A minibinder for a UPF0102 protein from Idiomarinaceae

The target was the UPF0102 protein SAMN02927930_00667 from Idiomarinaceae.

Target sequence: MSRKTTGNAGEQAARRLLEQHGLQHVQSNYRCDLGEIDLIMRDHHHWVFVEVKSRDNEVFAHILEQITAAQCQRIRRCAQFFLMEHQLNEHTTALRFDVVTVVNSTQQAQWLQDAF

Starting binder sequence: SEEARAAAREVYEELKRFMKIVAFVMQQIPEDNPQKERLRAIYDKAEALLREVQSKRAEDVDVEEKRRQIEELIKEFKEAAQ

This is the structural model for those sequences.
């Protein structure tokens, strides 16, 4: 009997990096009508919404295309739905939006805190 | 006017986001890589634009010129980050 796979290697590498830095995992792959949030984490002060971006190699030329204003807006809107479901007020709750990039071949992860 | 304030804020936020991305990429590049100096120069140019926007009243910010300058910096970044 094969075991179900519930995540991808890049997201697992990102989660591990964040947990190593003391963040607590809350939920993966949260979906709403407007989009999806790859990882939702907590630290002492913030609900942290994380976008995981895979790269084929160490070339950074495409990173701006991966972190667009439109995508950032969709993630923020999706985070608002998450807060509403948890009965949290977005105006009084400390929020942070982070990006983790992962190189596919090595699974090396790099963390951009407060990216957007 | 509220339109001028919104436009200036949009430029300010775009510059901040761009600067964060450039700094993040610079941190991934070894000190002896010549592209790091190119990225530092791009960061410094973006910072100068940000300070200019911060120093003016919203209605005094030439939003279209700033957007054009940001597009030029984006092109420079893509060349340096290849």
């Amino acid at each position: 009997m094969s075991r179900k796979t519930t995540g991808n290697a890049g997201e697992q590498a990102a989660r591990r990096l964040l947990e190593q830095h003391g963040l607590q995992h809350v939920q993966s792959n949260y979906r709403c009508d407007l989009g999806e949030i790859d990882l939702i984490m907590r630290d002492h002060h913030h609900w942290v919404f994380v976008e995981v971006k895979s790269r084929d190699n160490e070339v950074f030329a495409h990173i701006l295309e991966q972190i667009t204003a439109a995508q950032c807006q969709r993630i923020r809107r999706c985070a608002q739905f998450f807060l509403m479901e948890h009965q949290l007020n977005e105006h009084t709750t400390a929020l942070r939006f982070d990006v983790v990039t992962v190189v596919n071949s090595t699974q090396q992860a790099q963390w951009l805190q407060d990216a957007f | 006017s509220e339109e001028a304030r919104a436009a200036a804020r949009e430029v300010y936020e775009e510059l901040k986001r761009f600067m964060k991305i450039v700094a993040f990429v610079m941190q991934q590049i070894p000190e002896d890589n010549p592209q790091k100096e190119r990225l530092r120069a791009i960061y410094d140019k973006a910072e100068a634009l940000l300070r200019e926007v911060q120093s003016k009243r919203a209605e005094d910010v030439d939003v279209e010129e700033k957007r054009r300058q940001i597009e030029e910096l984006i092109k420079e970044f893509k060349e340096a980050a290849q």

All structures and changes in binding described here were computed by a model, not measured.

The first step, V25F+Q28M+A81V, was predicted to bind far worse than the starting design. The binder's Val25, Gln28 and Ala81 had all rested against target Phe60, and the variant could not be placed reliably on the target. Bulkier side chains may have crowded that ring, and the starting sequence remained the working design.

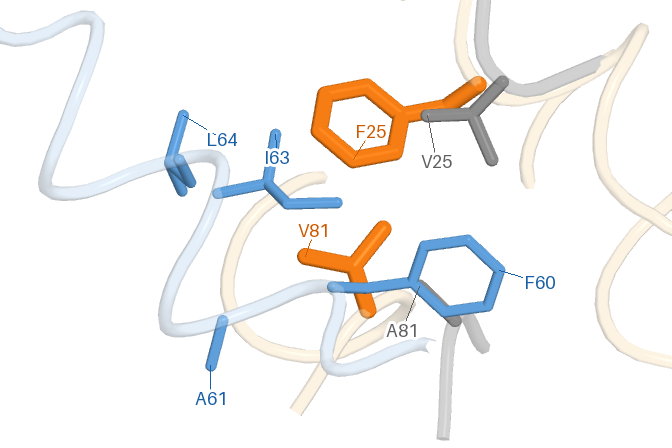
A81V and V25F near target Phe60, Ala61, Ile63 and Leu64, with old side chains gray, new ones orange and target residues blue. These views use one predicted model apiece and draw its polar contacts as dashes; the discussion ignores those that don't recur across predictions.

V25Y+I74M was expected to hurt binding greatly. Binder Val25 had met target Phe60 and Ile63, while binder Ile74 lay against target Leu64. No dependable complex emerged, possibly because an aromatic ring was too large for the space valine had filled.

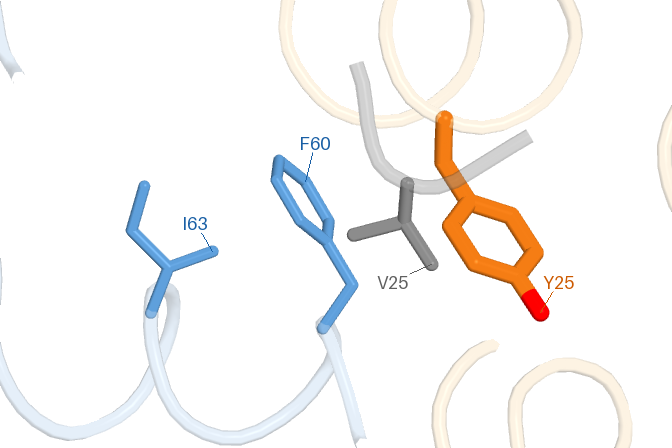
V25Y beside target Phe60 and Ile63.

With E3A+F77R+A81Q, the design was predicted to bind much more weakly. Binder Glu3 had no lasting partner on the target, but Phe77 had covered target Ile63 and Leu64, and Ala81 had made backbone hydrogen bonds with target Phe60 and Ala61. The variant's placement was uncertain, though charged arginine would be a poor cover for aliphatic side chains.

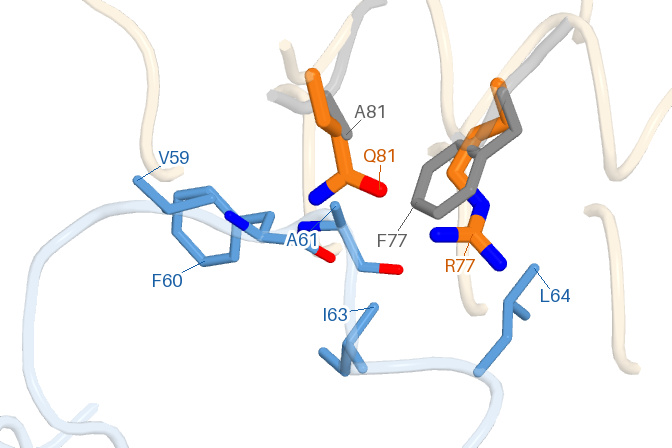
F77R and A81Q near target Phe60, Ala61, Ile63 and Leu64.

The single substitution F24D was predicted to impair binding severely. Phe24, in the binder's first helix, had contacted target Ile63, Thr101, Gln110, Trp111 and Leu112. No convincing arrangement was found with aspartate, probably because burying a carboxylate against this largely nonpolar patch is costly.

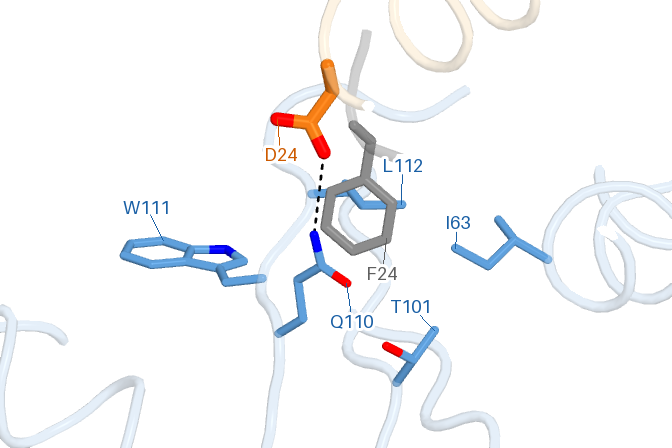
F24D among target Ile63, Thr101, Gln110, Trp111 and Leu112.

E3A+F24S+I74K was predicted to bind better and became the working design. Binder Ser24 sat against target Leu112 and Ala115, Lys74 kept isoleucine's contact with target Leu64, and Ala3 stayed clear of the interface. Nearby, binder Gln28 gained a hydrogen bond to the backbone of target Trp111. Binder Lys20 lost its bond to the backbone of target Asp114 and came close to target Phe116 and the like-charged Arg76. A small, neutral residue at position 24 may have let the helix settle differently, but no substitution could be credited alone.

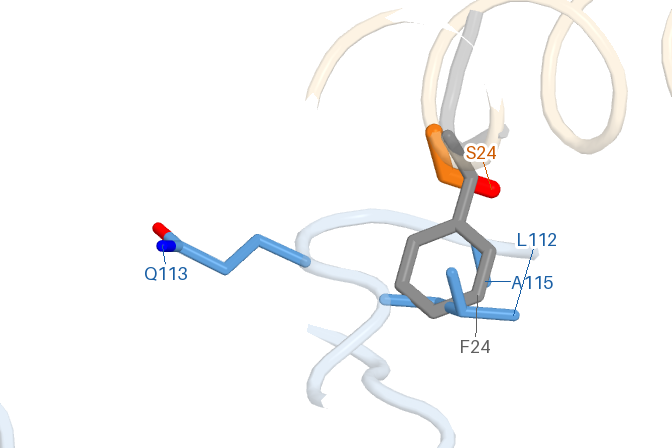
F24S beside target Leu112, Gln113 and Ala115.

The next step, I21M+K78D+A81L, was expected to hurt badly. Binder Ile21 had nestled against target Leu64 and Ile67, and Lys78 had formed a salt bridge with target Glu65. The model could not settle on a complex. Aspartate would turn that attraction into repulsion, and leucine at position 81 may have crowded target Phe60.

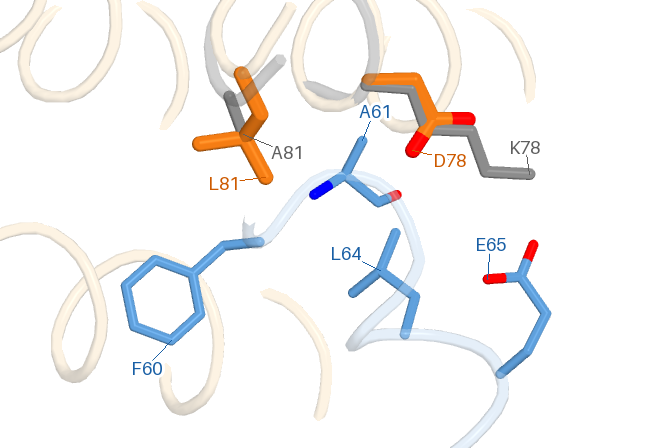
A81L and K78D near target Phe60, Ala61, Leu64 and Glu65.

K20Y+K78H+A81Q was predicted to bind far more weakly. It removed the binder lysines that paired with target Asp114 and Glu65, and enlarged the residue beside target Phe60. The loss of charge pairing could explain why no trustworthy binding mode appeared.

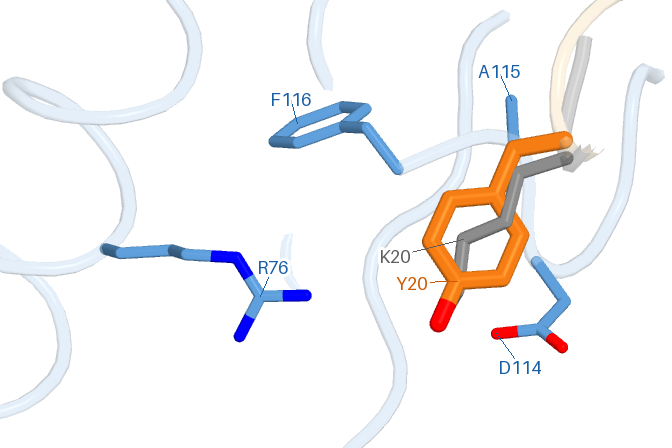
K20Y near target Arg76, Asp114, Ala115 and Phe116.

R51E+K74I was predicted to impair binding sharply. Arg51, in the binder's second helix, had made no persistent target contact, and Lys74 had leaned on target Leu64. Isoleucine had made that same contact in the starting design, so the contacts did not explain why the variant lacked a reliable placement. Both substitutions made the binder more negative, which may have mattered.

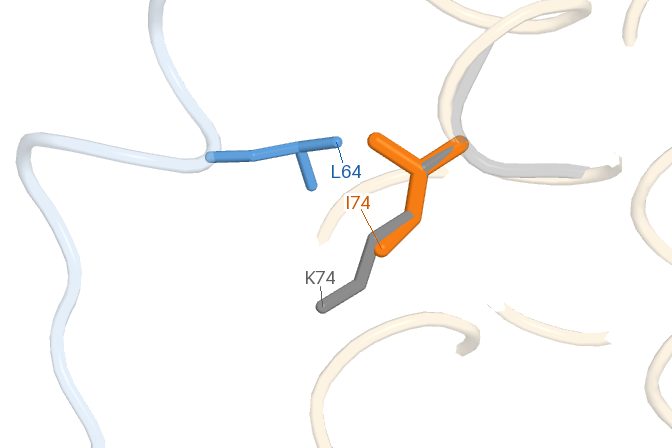
K74I beside target Leu64.

For F18A+K20H+K78N, the prediction was much worse binding. Binder Phe18 had shielded target Leu64, and the two lysines had supplied the salt bridges to target Asp114 and Glu65. The complex was poorly defined, and the loss of the ring could not be separated from the loss of the charges.

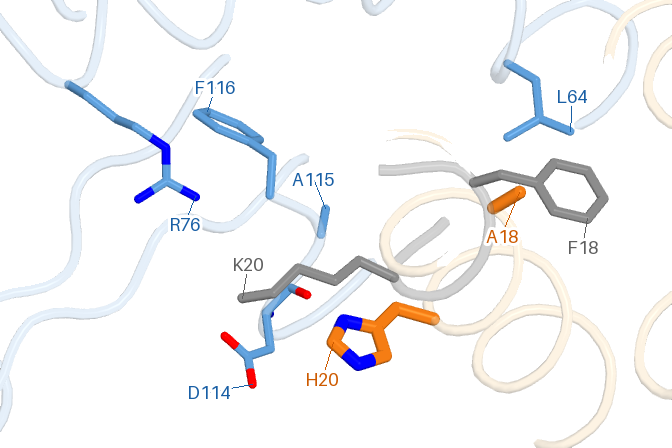
K20H and F18A near target Leu64, Arg76, Asp114 and Phe116.

K20Y+Q82W was expected to hurt binding severely. The binder's terminal Gln82 had only grazed target Val59 and Ala61, whereas Lys20 had paired with target Asp114 and lain along Ala115 and Phe116. No credible complex remained, perhaps because tyrosine could not replace the charge, although the bulky tryptophan may have contributed.

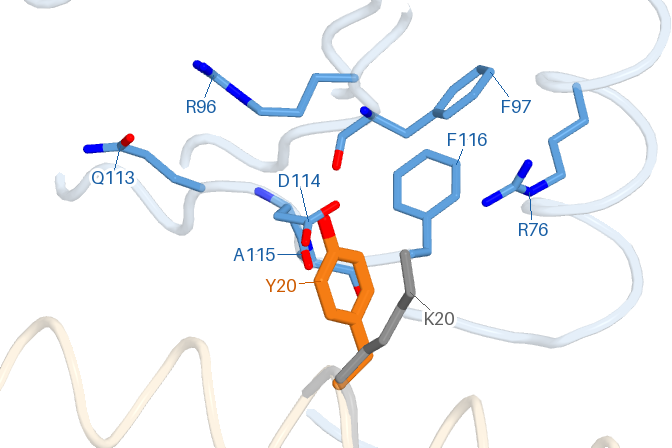
K20Y with target residues including Arg76, Arg96, Asp114 and Phe116.

V25F+A81N+Q82V was predicted to bind far worse. Binder Val25 and Ala81 had both touched target Phe60, with Gln82 at the fringe. The variant's position was unresolved, as in earlier steps that enlarged either of the first two residues, again suggesting limited room around that ring.

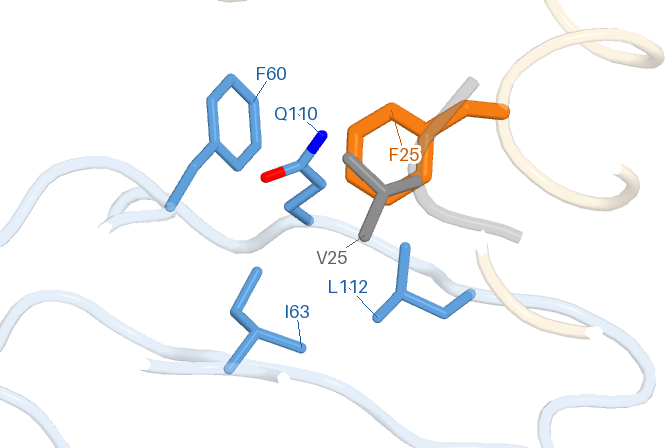
V25F near target Phe60, Ile63, Gln110 and Leu112.

With R17N+S24F, the design was predicted to bind much more weakly. The restored binder Phe24 regained target Ile63, Gln110 and Trp111, but Lys20 traded its salt bridge with target Asp114 for a backbone hydrogen bond and left target Phe116. Binder Asn17 lost arginine's contact with target Ala69 and merely brushed Ala115. Broader contact at position 24 thus did not ensure a better prediction, though either substitution could have been responsible.

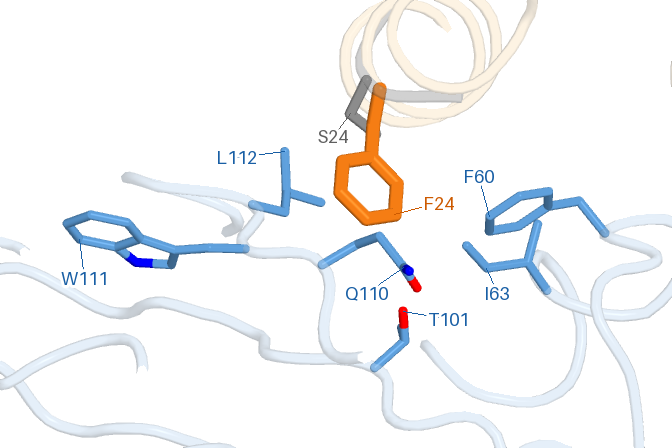
S24F among target Ile63, Gln110, Trp111 and Leu112.

A81I alone was predicted to impair binding greatly. Ala81, at the end of the binder's third helix, had approached target Phe60 closely enough for their backbones to hydrogen bond. With isoleucine the model found no dependable fit, suggesting that a large, branched side chain blocked this approach.

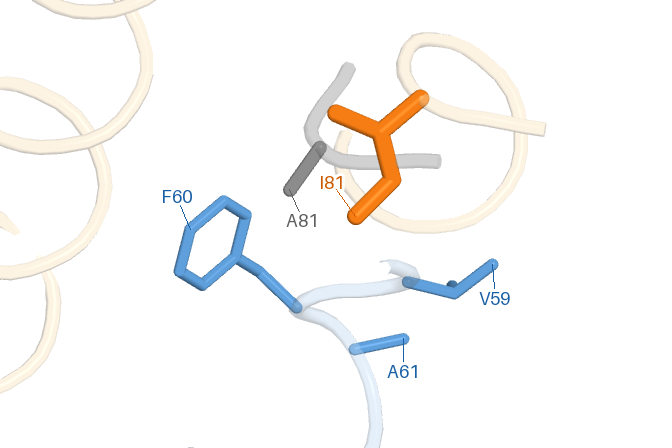
A81I beside target Val59, Phe60 and Ala61.

F18V+M19L was expected to help, and both substitutions entered the working design. Binder Val18 only skimmed target Leu64, and position 19 had no regular target contact before or after. Binder Arg17, however, gained a hydrogen bond to the backbone of target Leu64. Removing the ring may have made room for that bond, though the leucine could also have played a part.

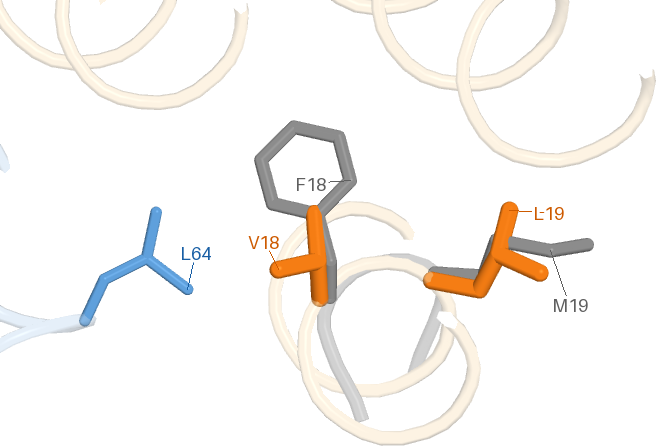
F18V and M19L with target Leu64.

I42V was predicted to improve binding and was carried forward. Neither side chain at this position in the binder's second helix engaged the target, and binder Ala81 lost backbone hydrogen bonds to target Phe60 and Ala61 while staying against both. The contacts did not explain the gain, which may have come from altered packing within the binder.

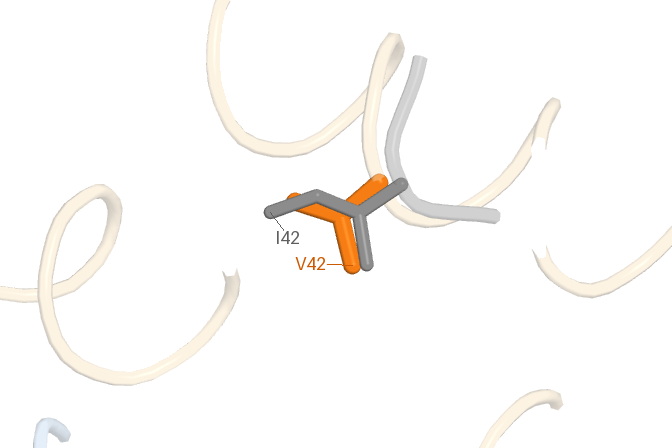
I42V in the binder, with no target residue close enough to be drawn.

K20R+Q82I was predicted to bind far worse. Binder Arg20 kept the salt bridge to target Asp114, the contact with Phe116 and the proximity to Arg76, while Ile82 touched target Val59 and Ala61 as lightly as glutamine had. These unchanged contacts left the result unexplained.

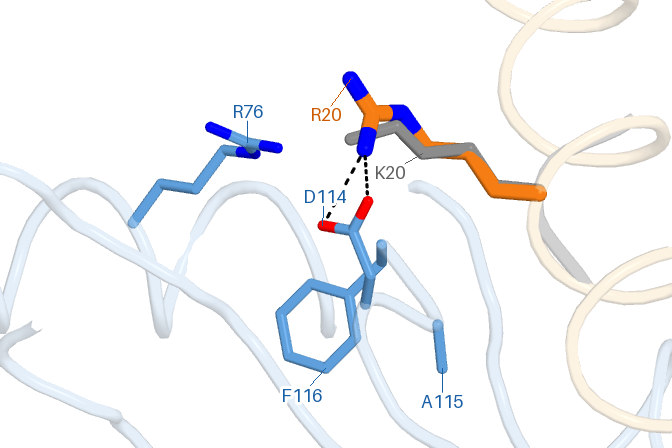
K20R near target Arg76, Asp114, Ala115 and Phe116.

E14V+S24D was expected to hurt greatly. Binder Glu14 had scarcely reached target Ala69, whereas Ser24 had fitted against target Leu112 and Ala115. The variant could not be docked with any certainty, and the resemblance to F24D made a partly buried carboxylate the likelier cause.

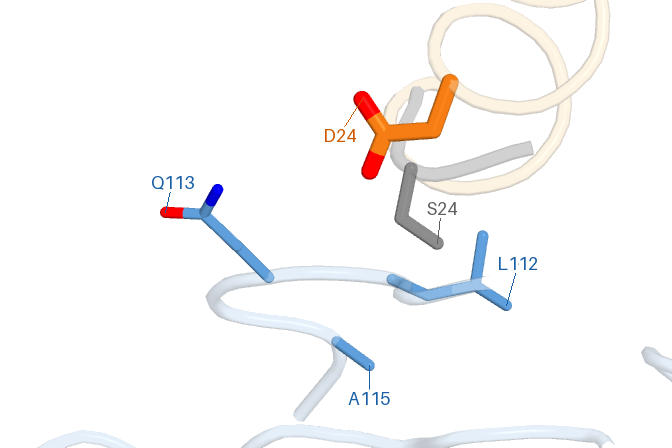
S24D beside target Leu112, Gln113 and Ala115.

E14A+V18W+I21Y was predicted to bind far more weakly. Binder Glu14 and Val18 had made only glancing contacts, but Ile21 had sat against target Leu64 and Ile67. No clear binding mode emerged, and two large rings on neighboring helical turns may have overfilled this region.

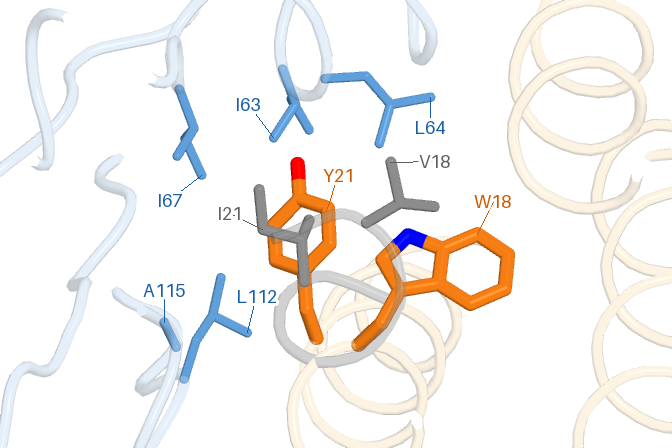
I21Y and V18W near target Ile63, Leu64, Ile67 and Leu112.

R17L was predicted to bind worse, by a more moderate margin. Binder Leu17 contacted target Ile67, Thr68, Ala69 and Cys72, but could not make arginine's hydrogen bonds to the backbone of target Leu64 and Ile67. Binder Lys20 and Ile21 gained contacts, while Ser24 lost target Leu112. The added packing apparently did not repay the lost hydrogen bonds, and arginine stayed.

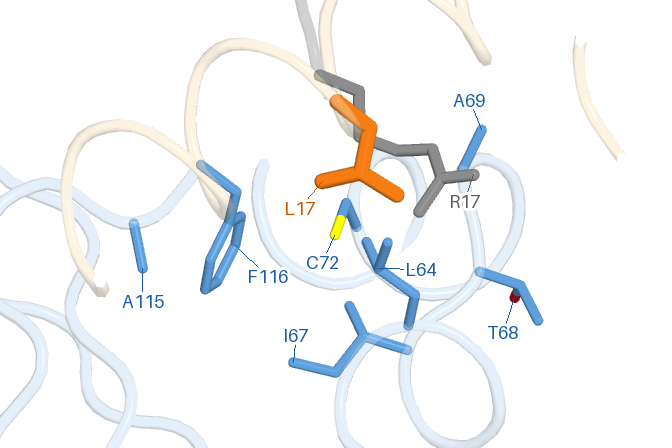
R17L among target Leu64, Ile67, Thr68, Ala69 and Cys72.

The best design overall carried E3A+F18V+M19L+F24S+I42V+I74K. It was predicted to bind far better than the starting design, with a confidently modelled interface.

Final binder sequence: SEAARAAAREVYEELKRVLKIVASVMQQIPEDNPQKERLRAVYDKAEALLREVQSKRAEDVDVEEKRRQIEELKKEFKEAAQ

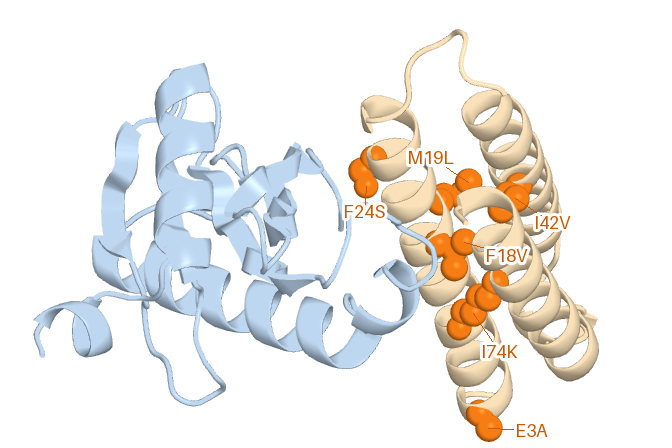
The final complex, with the target pale blue, the binder pale orange and side chains that differ from the start as orange spheres.

Taken together, the predictions favored a binder whose first and third helices covered target Phe60, Ile63, Leu64 and Ile67 with nonpolar side chains of fitting size: Ile21, a compact Val25, an aromatic Phe77 and a small Ala81. Around this patch they favored polar partners. Binder Arg17 donated hydrogen bonds to the target backbone at Leu64 and Ile67, Gln28 bonded to the backbone of target Trp111, and Lys20 and Lys78 paired with target Asp114 and Glu65. A small, neutral Ser24, a trimmed Val18 and Lys74 against target Leu64 also belonged to the favored binder, though each arrived with other substitutions, and Val42 helped from outside the interface.

The clearest things to avoid in the binder, each tested alone, were aspartate at position 24, bulky isoleucine at 81 and leucine in place of the hydrogen-bonding Arg17. Combined substitutions also argued, less directly, against aromatic rings at 21 and 25, a charge at 77 and replacement of the lysines at 20 and 78.